Scientist: The target is a transglycosylase-like protein with an SLT domain, from Hyphomicrobiales.

Target sequence: MTAAEIEDLVGRTAQTYGIDPGLAKAIAWTESRFDRNRNSQQGARGPMQLMPATAEELGVIEICDPVANIDGGIRHLKLMLDEFQNPILAAAAYNAGAQAVYDNGGVPPFGETVRYVANVINRQMGLQVQHNKRTRGTSADTDPPSTNEMASDVIGARGSRFIKGVMQF

Starting minibinder: MSEYEEKGEYFILLIDQMISSKKDLPEDQVEAAKKVKEAILKGDEEEAKKILKEKFNISAEVFLMIVEEAIKMKKQ

Folding the sequences together gives this model.
């Protein structure tokens, strides 16, 4: 399977489980860049980087098969979303484990986990900005303008109205 | 765009992502997200921190770390 086919399967599988396809794709990209053959030194496998113990708990028999790996990874993500009711916490739990989220009372302040969550959110936001641009277009998408220019007009303008009250740390 | 303005935009987008990513999001979390955005708009830092911790289980400190990393990674 190509990277494009893996991305599409992740999105379609997420829809089957009632999960936002953008979030699922962002996690899969962060885990493997949609590489069916991704193996970590810690033993994580495939497009969704399932640990063997997690795969066993989920009943995933062929962890290296991309279809089975993605189905198991999406089910694991669903468990984290159901557990934490928060996609930021769910992404942190997918990376660091559910116990780490409980032990820290939220997203663990680990550099790896913080970077992981940030990458997932940036990827998901990139997909959402592209979607909003298409919806923002008038009755027909006659000619797509530059994504950067359009994204700034739609999101930046609305964001700018709120910036005066932005918290300072 | 200033650094404060960019952080504010990421804060609001992250809040919107938290409430938009799940089909059956509880109504009280939707309302809490609106209150966090209002607190951010007013510059009420303590109210925003309180809501993030109580309703979303996120410390404001870690949330800012995530925002700063997200901005940094996007500029790569």
């Amino acid at each position: 399977m190509t990277a494009a086919e893996i991305e599409d399967l992740v999105g379609r599988t997420a829809q089957t489980y009632g999960i936002d396809p953008g979030l699922a794709k962002a996690i899969a990209w962060t885990e493997s860049r949609f590489d069916r053959n991704r193996n970590s030194q810690q033993g994580a496998r495939g497009p969704m980087q399932l640990m063997p113990a997690t795969a066993e708990e989920l009943g995933v028999i062929e962890i290296c098969d991309p279809v089975a790996n993605i189905d198991g990874g999406i089910r694991h993500l669903k468990l984290m979303l159901d557990e934490f009711q928060n996609p930021i916490l769910a992404a942190a739990a997918y990376n660091a484990g559910a116990q780490a989220v409980y032990d820290n009372g939220g997203v663990p302040p680990f550099g790896e986990t913080v970077r992981y969550v940030a990458n997932v959110i940036n990827r998901q936001m990139g997909l959402q900005v592209q979607h909003n641009k298409r919806t923002r277009g008038t009755s027909a998408d006659t000619d797509p303008p530059s994504t950067n220019e359009m994204a700034s007009d739609v999101i930046g303008a609305r964001g700018s109205r709120f910036i005066k009250g932005v918290m300072q740390f | 765009m200033s650094e404060y303005e960019e952080k504010g935009e990421y804060f609001i987008l992250l809040i919107d992502q938290m409430i938009s990513s799940k089909k059956d999001l509880p109504e009280d979390q939707v309302e809490a997200a609106k209150k966090v955005k209002e607190a951010i708009l007013k510059g009420d830092e303590e109210e925003a921190k309180k809501i993030l911790k109580e309703k979303f289980n996120i410390s404001a400190e870690v949330f800012l770390m995530i925002v700063e990393e997200a901005i940094k990674m996007k500029k790569q």

All structures and binding effects here are computed predictions, untested by experiment.

What is the binding consequence of the binder mutant with Tyr10Leu, Glu45Asp, Glu69Asp and Ala70Ile?

Colleague: Decline, by prediction. The changes remove an aromatic ring from helix 1, shorten acidic side chains in helices 3 and 4, and add hydrophobic bulk to helix 4. Neither design has a reliable placement on the target, so contacts cannot explain the loss. The starting sequence remains the template, the design on which changes are made.

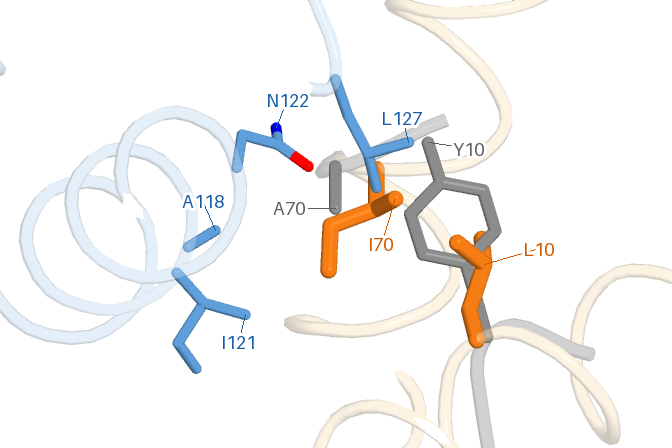
Overlay of Tyr10Leu and Ala70Ile with target Ala118, Ile121, Asn122 and Leu127, showing old side chains in gray, new ones in orange and target residues in blue. Dashes in these pictures mark polar contacts in a single prediction; only those that persist from model to model count as bonds in the text.

Scientist: Is Gln29Lys with Lys42Ala expected to increase affinity?

Colleague: No, it is expected to stay about the same. Together they move a positive charge along helix 2 without altering the net charge. How the binder docks is still uncertain, and neither change is kept.

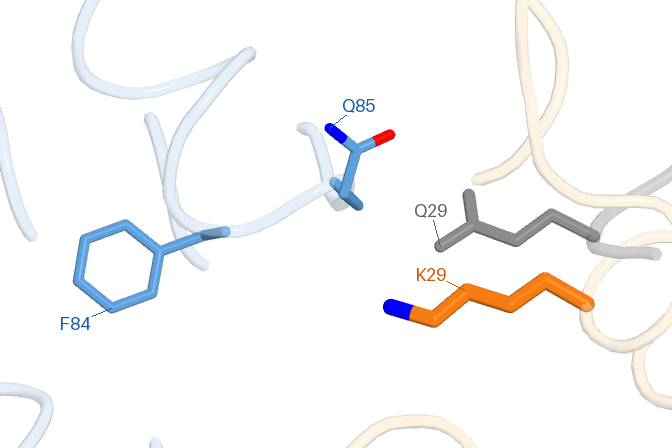
Gln29Lys, shown with target Phe84 and Gln85.

Scientist: Would Leu64Phe with Ala70Lys hurt the binder's grip?

Colleague: Yes, it would weaken predicted binding. Helix 4 gains an aromatic ring and a long, charged side chain. Without a dependable docking before or after, neither can be singled out, and the template stays.

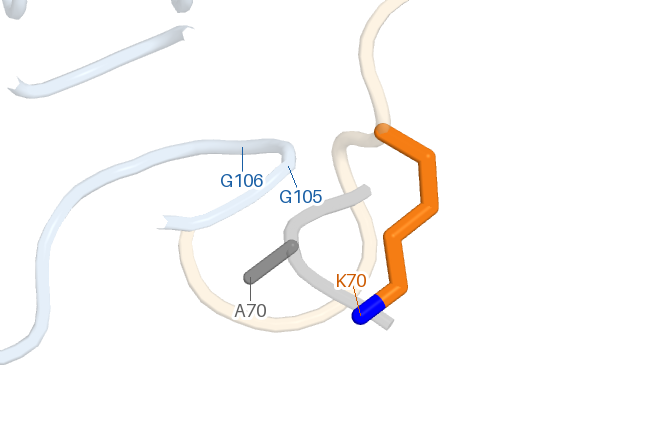
Overlay of Ala70Lys with target Gly105 and Gly106.

Scientist: Does the mutant with Leu64Arg and Ile66Val outperform the template?

Colleague: No, it underperforms in the predictions and is dropped. Both changes make helix 4 less hydrophobic, one by adding charge and the other by trimming a carbon. That might remove useful packing surface, but the placements are too uncertain to tell.

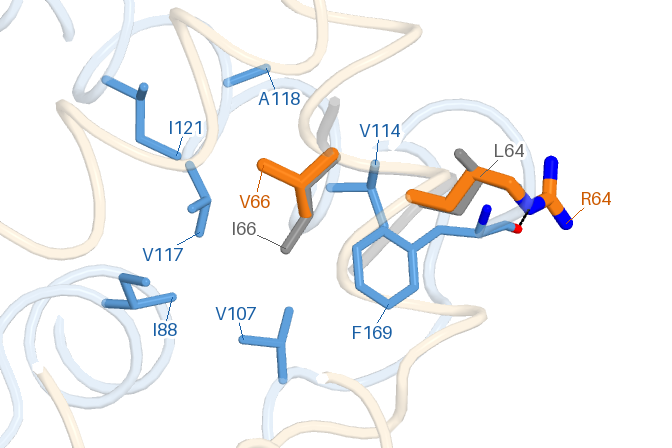
Leu64Arg and Ile66Val, with target residues including Val117, Ala118 and Phe169.

Scientist: Hypothetically, would Lys7Leu with Ala48Leu make binding worse or better?

Colleague: Worse, as modeled, so both are discarded. The leucines add hydrophobic bulk to helices 1 and 3, yet no clear binding mode emerges, and the cause stays open.

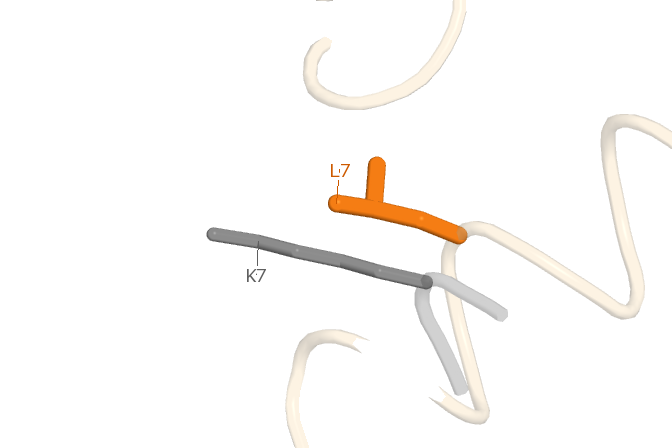
Overlay of Lys7Leu, with no target residue close enough to draw.

Scientist: What does Leu13Lys do to the strength of the complex?

Colleague: It is predicted to weaken it, so the binder retains Leu13. As the only change, it suggests that this helix 1 position suits a hydrophobic side chain better than a charged one, though no trustworthy contact shows why.

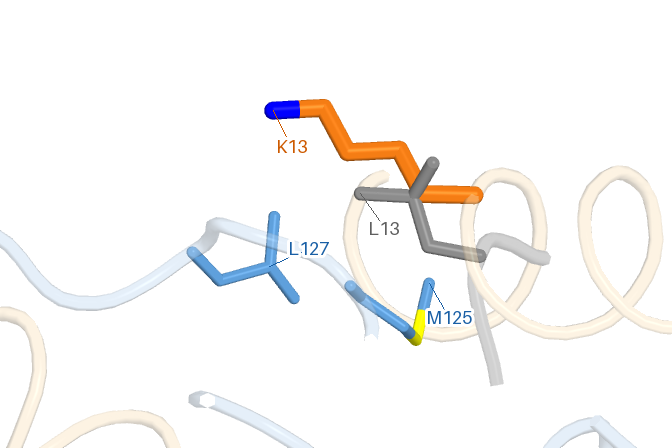
Overlay of Leu13Lys with target Met125 and Leu127.

Scientist: How would you sum up the binding consequence of Lys22Met?

Colleague: None to speak of, by prediction. The methionine, in the loop after helix 1, rests against target Pro87, whereas the lysine has no well-defined position on the target. A flexible nonpolar chain suits a proline ring, but that alone brings no advantage, and the template stays.

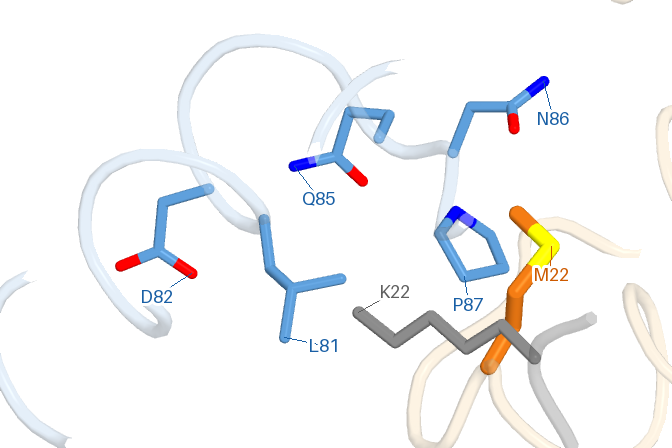
Lys22Met, with target residues including Leu81, Gln85 and Pro87.

Scientist: Is Lys22Met combined with Asp24Lys, Val30Lys and Ala70Ile expected to increase affinity?

Colleague: Yes, an increase is expected, and this mutant becomes the template. In place of uncertain docking, binder Met22 meets target Pro87, and Ile70 on binder helix 4 sits against target Ala118 and Ile121. The new lysines, in the loop and helix 2, find no lasting partner. Hydrophobic packing at separate spots may anchor the binder, but no single change earns the credit: Lys22Met alone is neutral, and Ala70Ile also appears in a losing mutant.

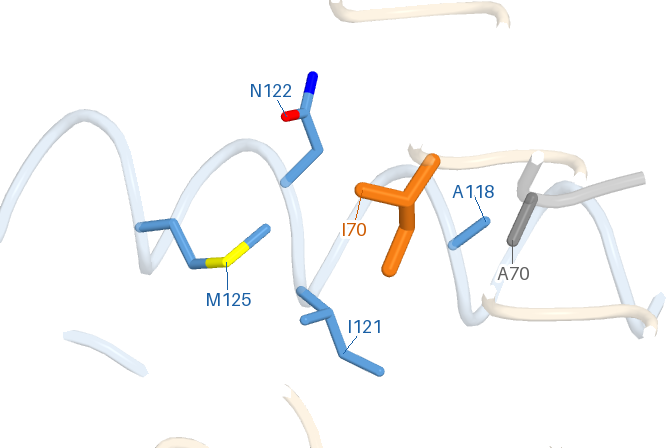
Ala70Ile, shown with target Ala118, Ile121, Asn122 and Met125.

Scientist: Would Glu5Leu with Gln17Glu hurt the grip on the target?

Colleague: Yes, predicted binding weakens greatly, and both are rejected. In the template's helix 1, Glu5 touches target Gly156, while Gln17 lies against target Ile121, Gln124 and Met125. The mutant no longer docks convincingly. Placing a negative charge beside that largely nonpolar patch could be costly, although Glu5Leu may share the blame.

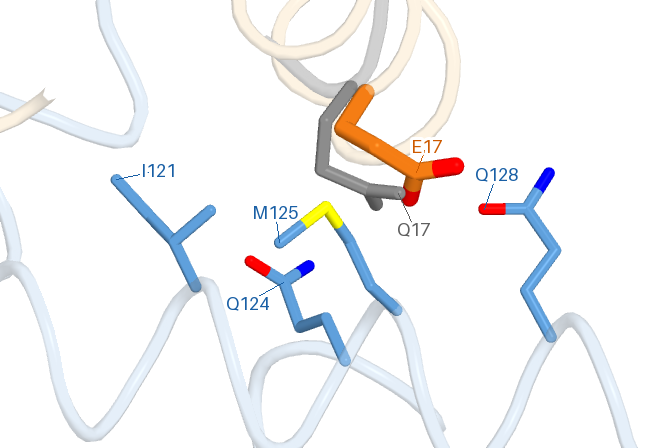
Overlay of Gln17Glu with target Ile121, Gln124, Met125 and Gln128.

Scientist: Does the mutant with Lys23Pro and Phe56Leu outperform the template?

Colleague: Yes, it is computed to bind better, and both changes carry forward. In the binder's loop, Lys23 leans on target Ile19 and Asp20, whereas proline only grazes Asp20. Position 56 in helix 3 keeps its backbone hydrogen bond to target Asn86. Elsewhere, binder Met22 gains target Leu81 and Gln85, and binder Pro26 also reaches Gln85, while binder Leu14 loses target Ile88. Proline may stiffen the loop in a useful shape, but its effect is not separated from the leucine's.

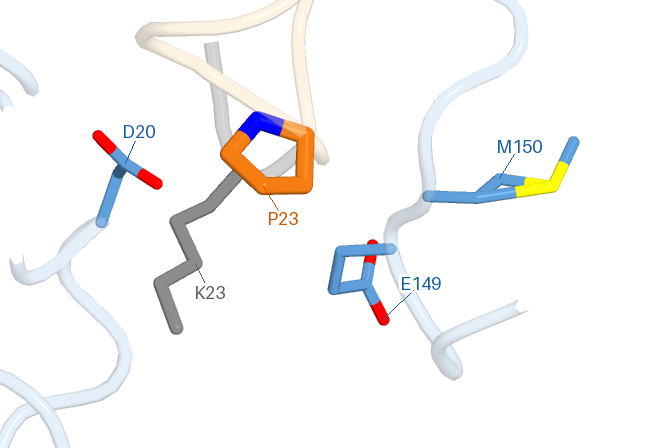
Overlay of Lys23Pro with target Asp20, Glu149 and Met150.

Scientist: Would Glu45Asp with Lys53Arg make binding worse or better?

Colleague: Neither, according to the predictions, so the template stays. In helix 3, Glu45 contacts target Gln168 and Phe169 and hydrogen bonds to the Gln168 backbone; the shorter aspartate merely brushes that target loop. Arginine gives up the lysine's hydrogen bond to the backbone of target Gly105. These bonds seem to contribute little, perhaps because water can replace them.

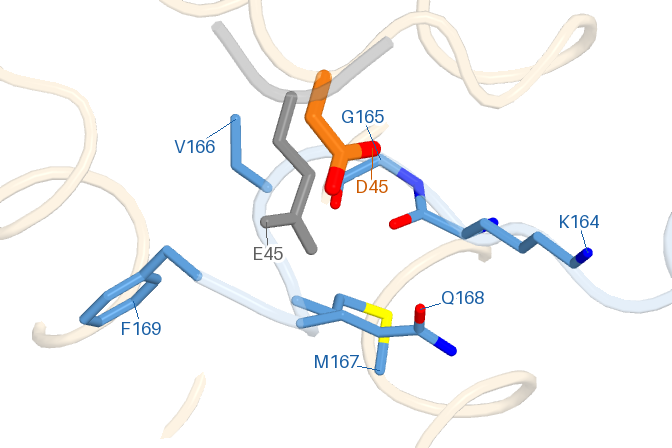
Glu45Asp, shown with the target loop from Lys164 to Phe169.

Scientist: What does Gln29Lys alone do to the strength of the complex?

Colleague: It strengthens the modeled complex and joins the template. This helix 2 position trades a hydrogen bond to the backbone of target Gln85 for packing against that residue, while binder Met22 loses touch with target Asn86. Lysine's long carbon chain may fit better, though the contacts do not settle it. The same change shows no benefit alongside Lys42Ala in the starting design, so it may need an established interface, or its partner may mask it there.

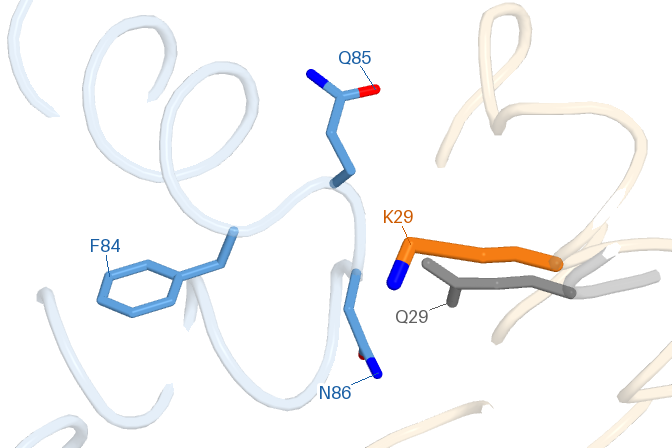
Gln29Lys, shown with target Phe84, Gln85 and Asn86.

Scientist: What is the binding consequence of Leu14Val with Leu25Met?

Colleague: Improvement, and the predicted gain is large, so both enter the template. In helix 1, valine contacts target Ile121, as leucine does. In the loop, methionine skims target Gln85 and Pro87, dropping the leucine's faint contact with target Asn86. Such small differences do not explain so large a gain. A smaller residue at 14 might let the helix seat more comfortably, but neither change is tested alone.

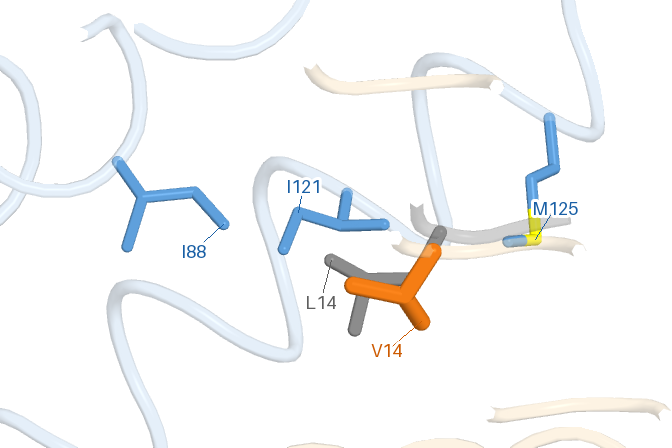
Leu14Val, shown with target Ile88, Ile121 and Met125.

Scientist: Are Gln17Lys, Met22Phe, Lys24Asn and Ile70Ala together expected to increase affinity?

Colleague: No, a decrease is expected, and none is kept. Loop positions 22 and 24 retain their partners. Binder position 17 shifts from target Ile121 toward Met125, and alanine at 70 also loses Ile121, keeping target Ala118 and adding a backbone hydrogen bond to target Asn122. Binder Tyr10 gains target Asn122, Met125 and Leu127, but binder Met73 and Lys74 lose their respective packing and hydrogen bond with Asn122, and binder Ser21 leaves target Pro87. Uncovering Ile121 is one plausible cause among several.

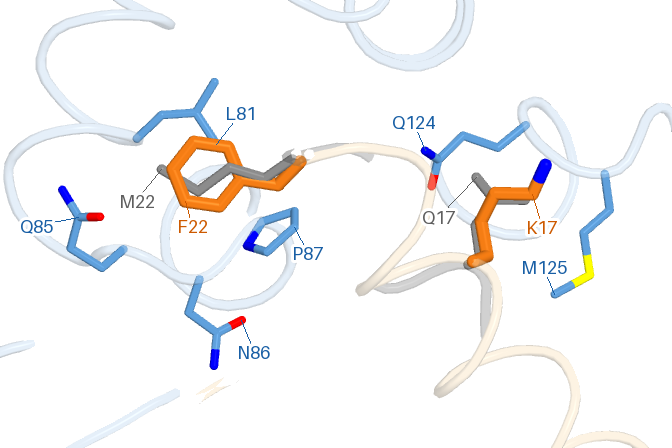
Overlay of Met22Phe and Gln17Lys with target residues including Leu81, Pro87, Gln124 and Met125.

Scientist: Would Glu61Gln with Lys74Phe hurt the binder's grip?

Colleague: Yes, modeled binding weakens, so the template stands. Both lie in helix 4. Position 61 loses a glancing contact with target Phe169. Phenylalanine at 74 lies against target Asn122 and Met125 but cannot make the lysine's hydrogen bond to Asn122. The added packing may not repay that loss, though removing the charge at 61 could also matter.

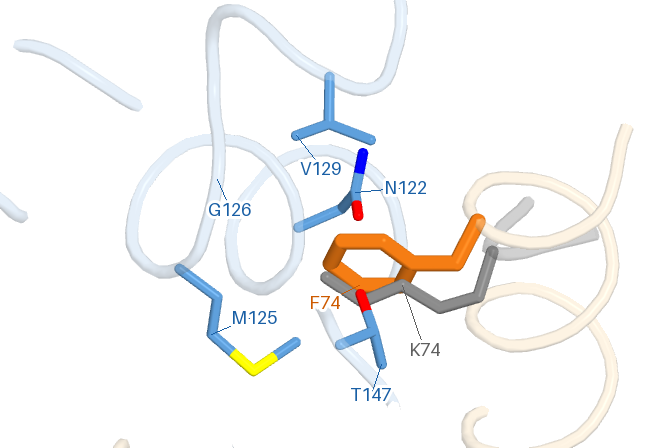
Lys74Phe, with target residues including Asn122 and Met125.

Scientist: Does the mutant with Gly8Trp, Met22Trp, Met25Asn and Ile66Tyr outperform the template?

Colleague: No, it is predicted to bind far worse and is discarded. In the template, Gly8 in helix 1 just reaches target Ile163 and Val166, both loop methionines lie by target Gln85 and Pro87, and Ile66 in helix 4 fits against target Val117 and Ala118. The mutant has no reliable docking. Its large aromatic rings may crowd the interface, especially where helix meets helix, but the damage cannot be assigned to one change.

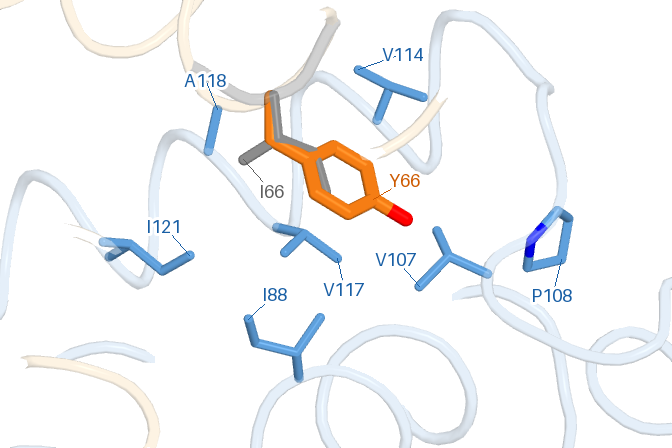
Overlay of Ile66Tyr with target residues including Val114, Val117, Ala118 and Ile121.

Scientist: Hypothetically, would Gly8Leu, Met22Lys, Ala60Phe and Met65Leu make binding worse or better?

Colleague: Neither, as computed, and the template is unchanged. Binder Leu8 in helix 1 and Phe60 in helix 4 make no sustained target contact. Position 22 leaves target Leu81, Gln85 and Pro87 for Asp20, with a hydrogen bond between backbones, and position 65 in helix 4 moves from target Val114 to Phe169. Binder Pro23 picks up target Ile19 and Leu81, and binder Met25 picks up target Asn86. Meanwhile, binder Gln17 loses target Ile121, and binder Ser21 loses its hydrogen bond to target Gln124. Gains and losses may cancel.

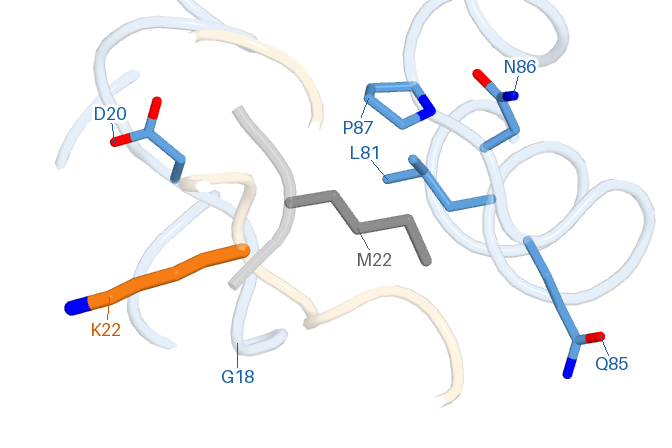
Met22Lys, with target residues including Asp20, Leu81, Gln85 and Pro87.

Scientist: Which design is best overall?

Colleague: The current template, predicted to bind far better than the start and with a confidently modeled interface. It carries Leu14Val, Lys22Met, Lys23Pro, Asp24Lys, Leu25Met, Gln29Lys, Val30Lys, Phe56Leu and Ala70Ile.

Final sequence: MSEYEEKGEYFILVIDQMISSMPKMPEDKKEAAKKVKEAILKGDEEEAKKILKEKLNISAEVFLMIVEEIIKMKKQ

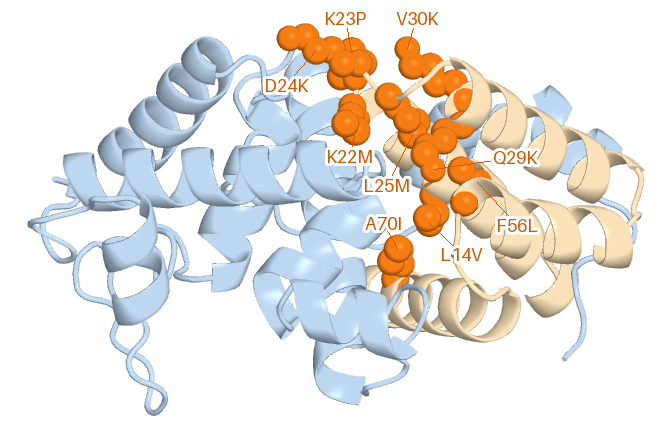
The whole final complex, with the target pale blue, the binder pale orange and side chains that differ from the start as orange spheres.

Scientist: So what does this target want from a binder?

Colleague: The predictions favor moderately sized nonpolar side chains along the target helix from Val114 to Ile121, supplied by binder Val14, Met65, Ile66, Ile70 and Met73. Beside them, they favor a neutral Gln17 and hydrogen-bonding groups, with binder Ser21 meeting target Gln124 and binder Lys74 meeting target Asn122.

The target patch of Leu81, Gln85, Pro87 and Ile88 takes mostly nonpolar packing from binder Met18, Met22, Pro26 and Ile58, with lysine preferred to glutamine at 29. Position 22 can accept lysine in a mutant whose loop contacts rearrange. Hydrophobic binder Phe11, Leu41 and Leu64 meet target Met167, Phe162 and Phe169, respectively, though their individual worth is untested, while the hydrogen bonds from binder positions 45 and 53 look dispensable.

The predictions disfavor lysine at 13. With less certainty, since these changes come in groups, they also argue against either charge at 17, shrinking Ile70, and large aromatic rings at 66 or 74.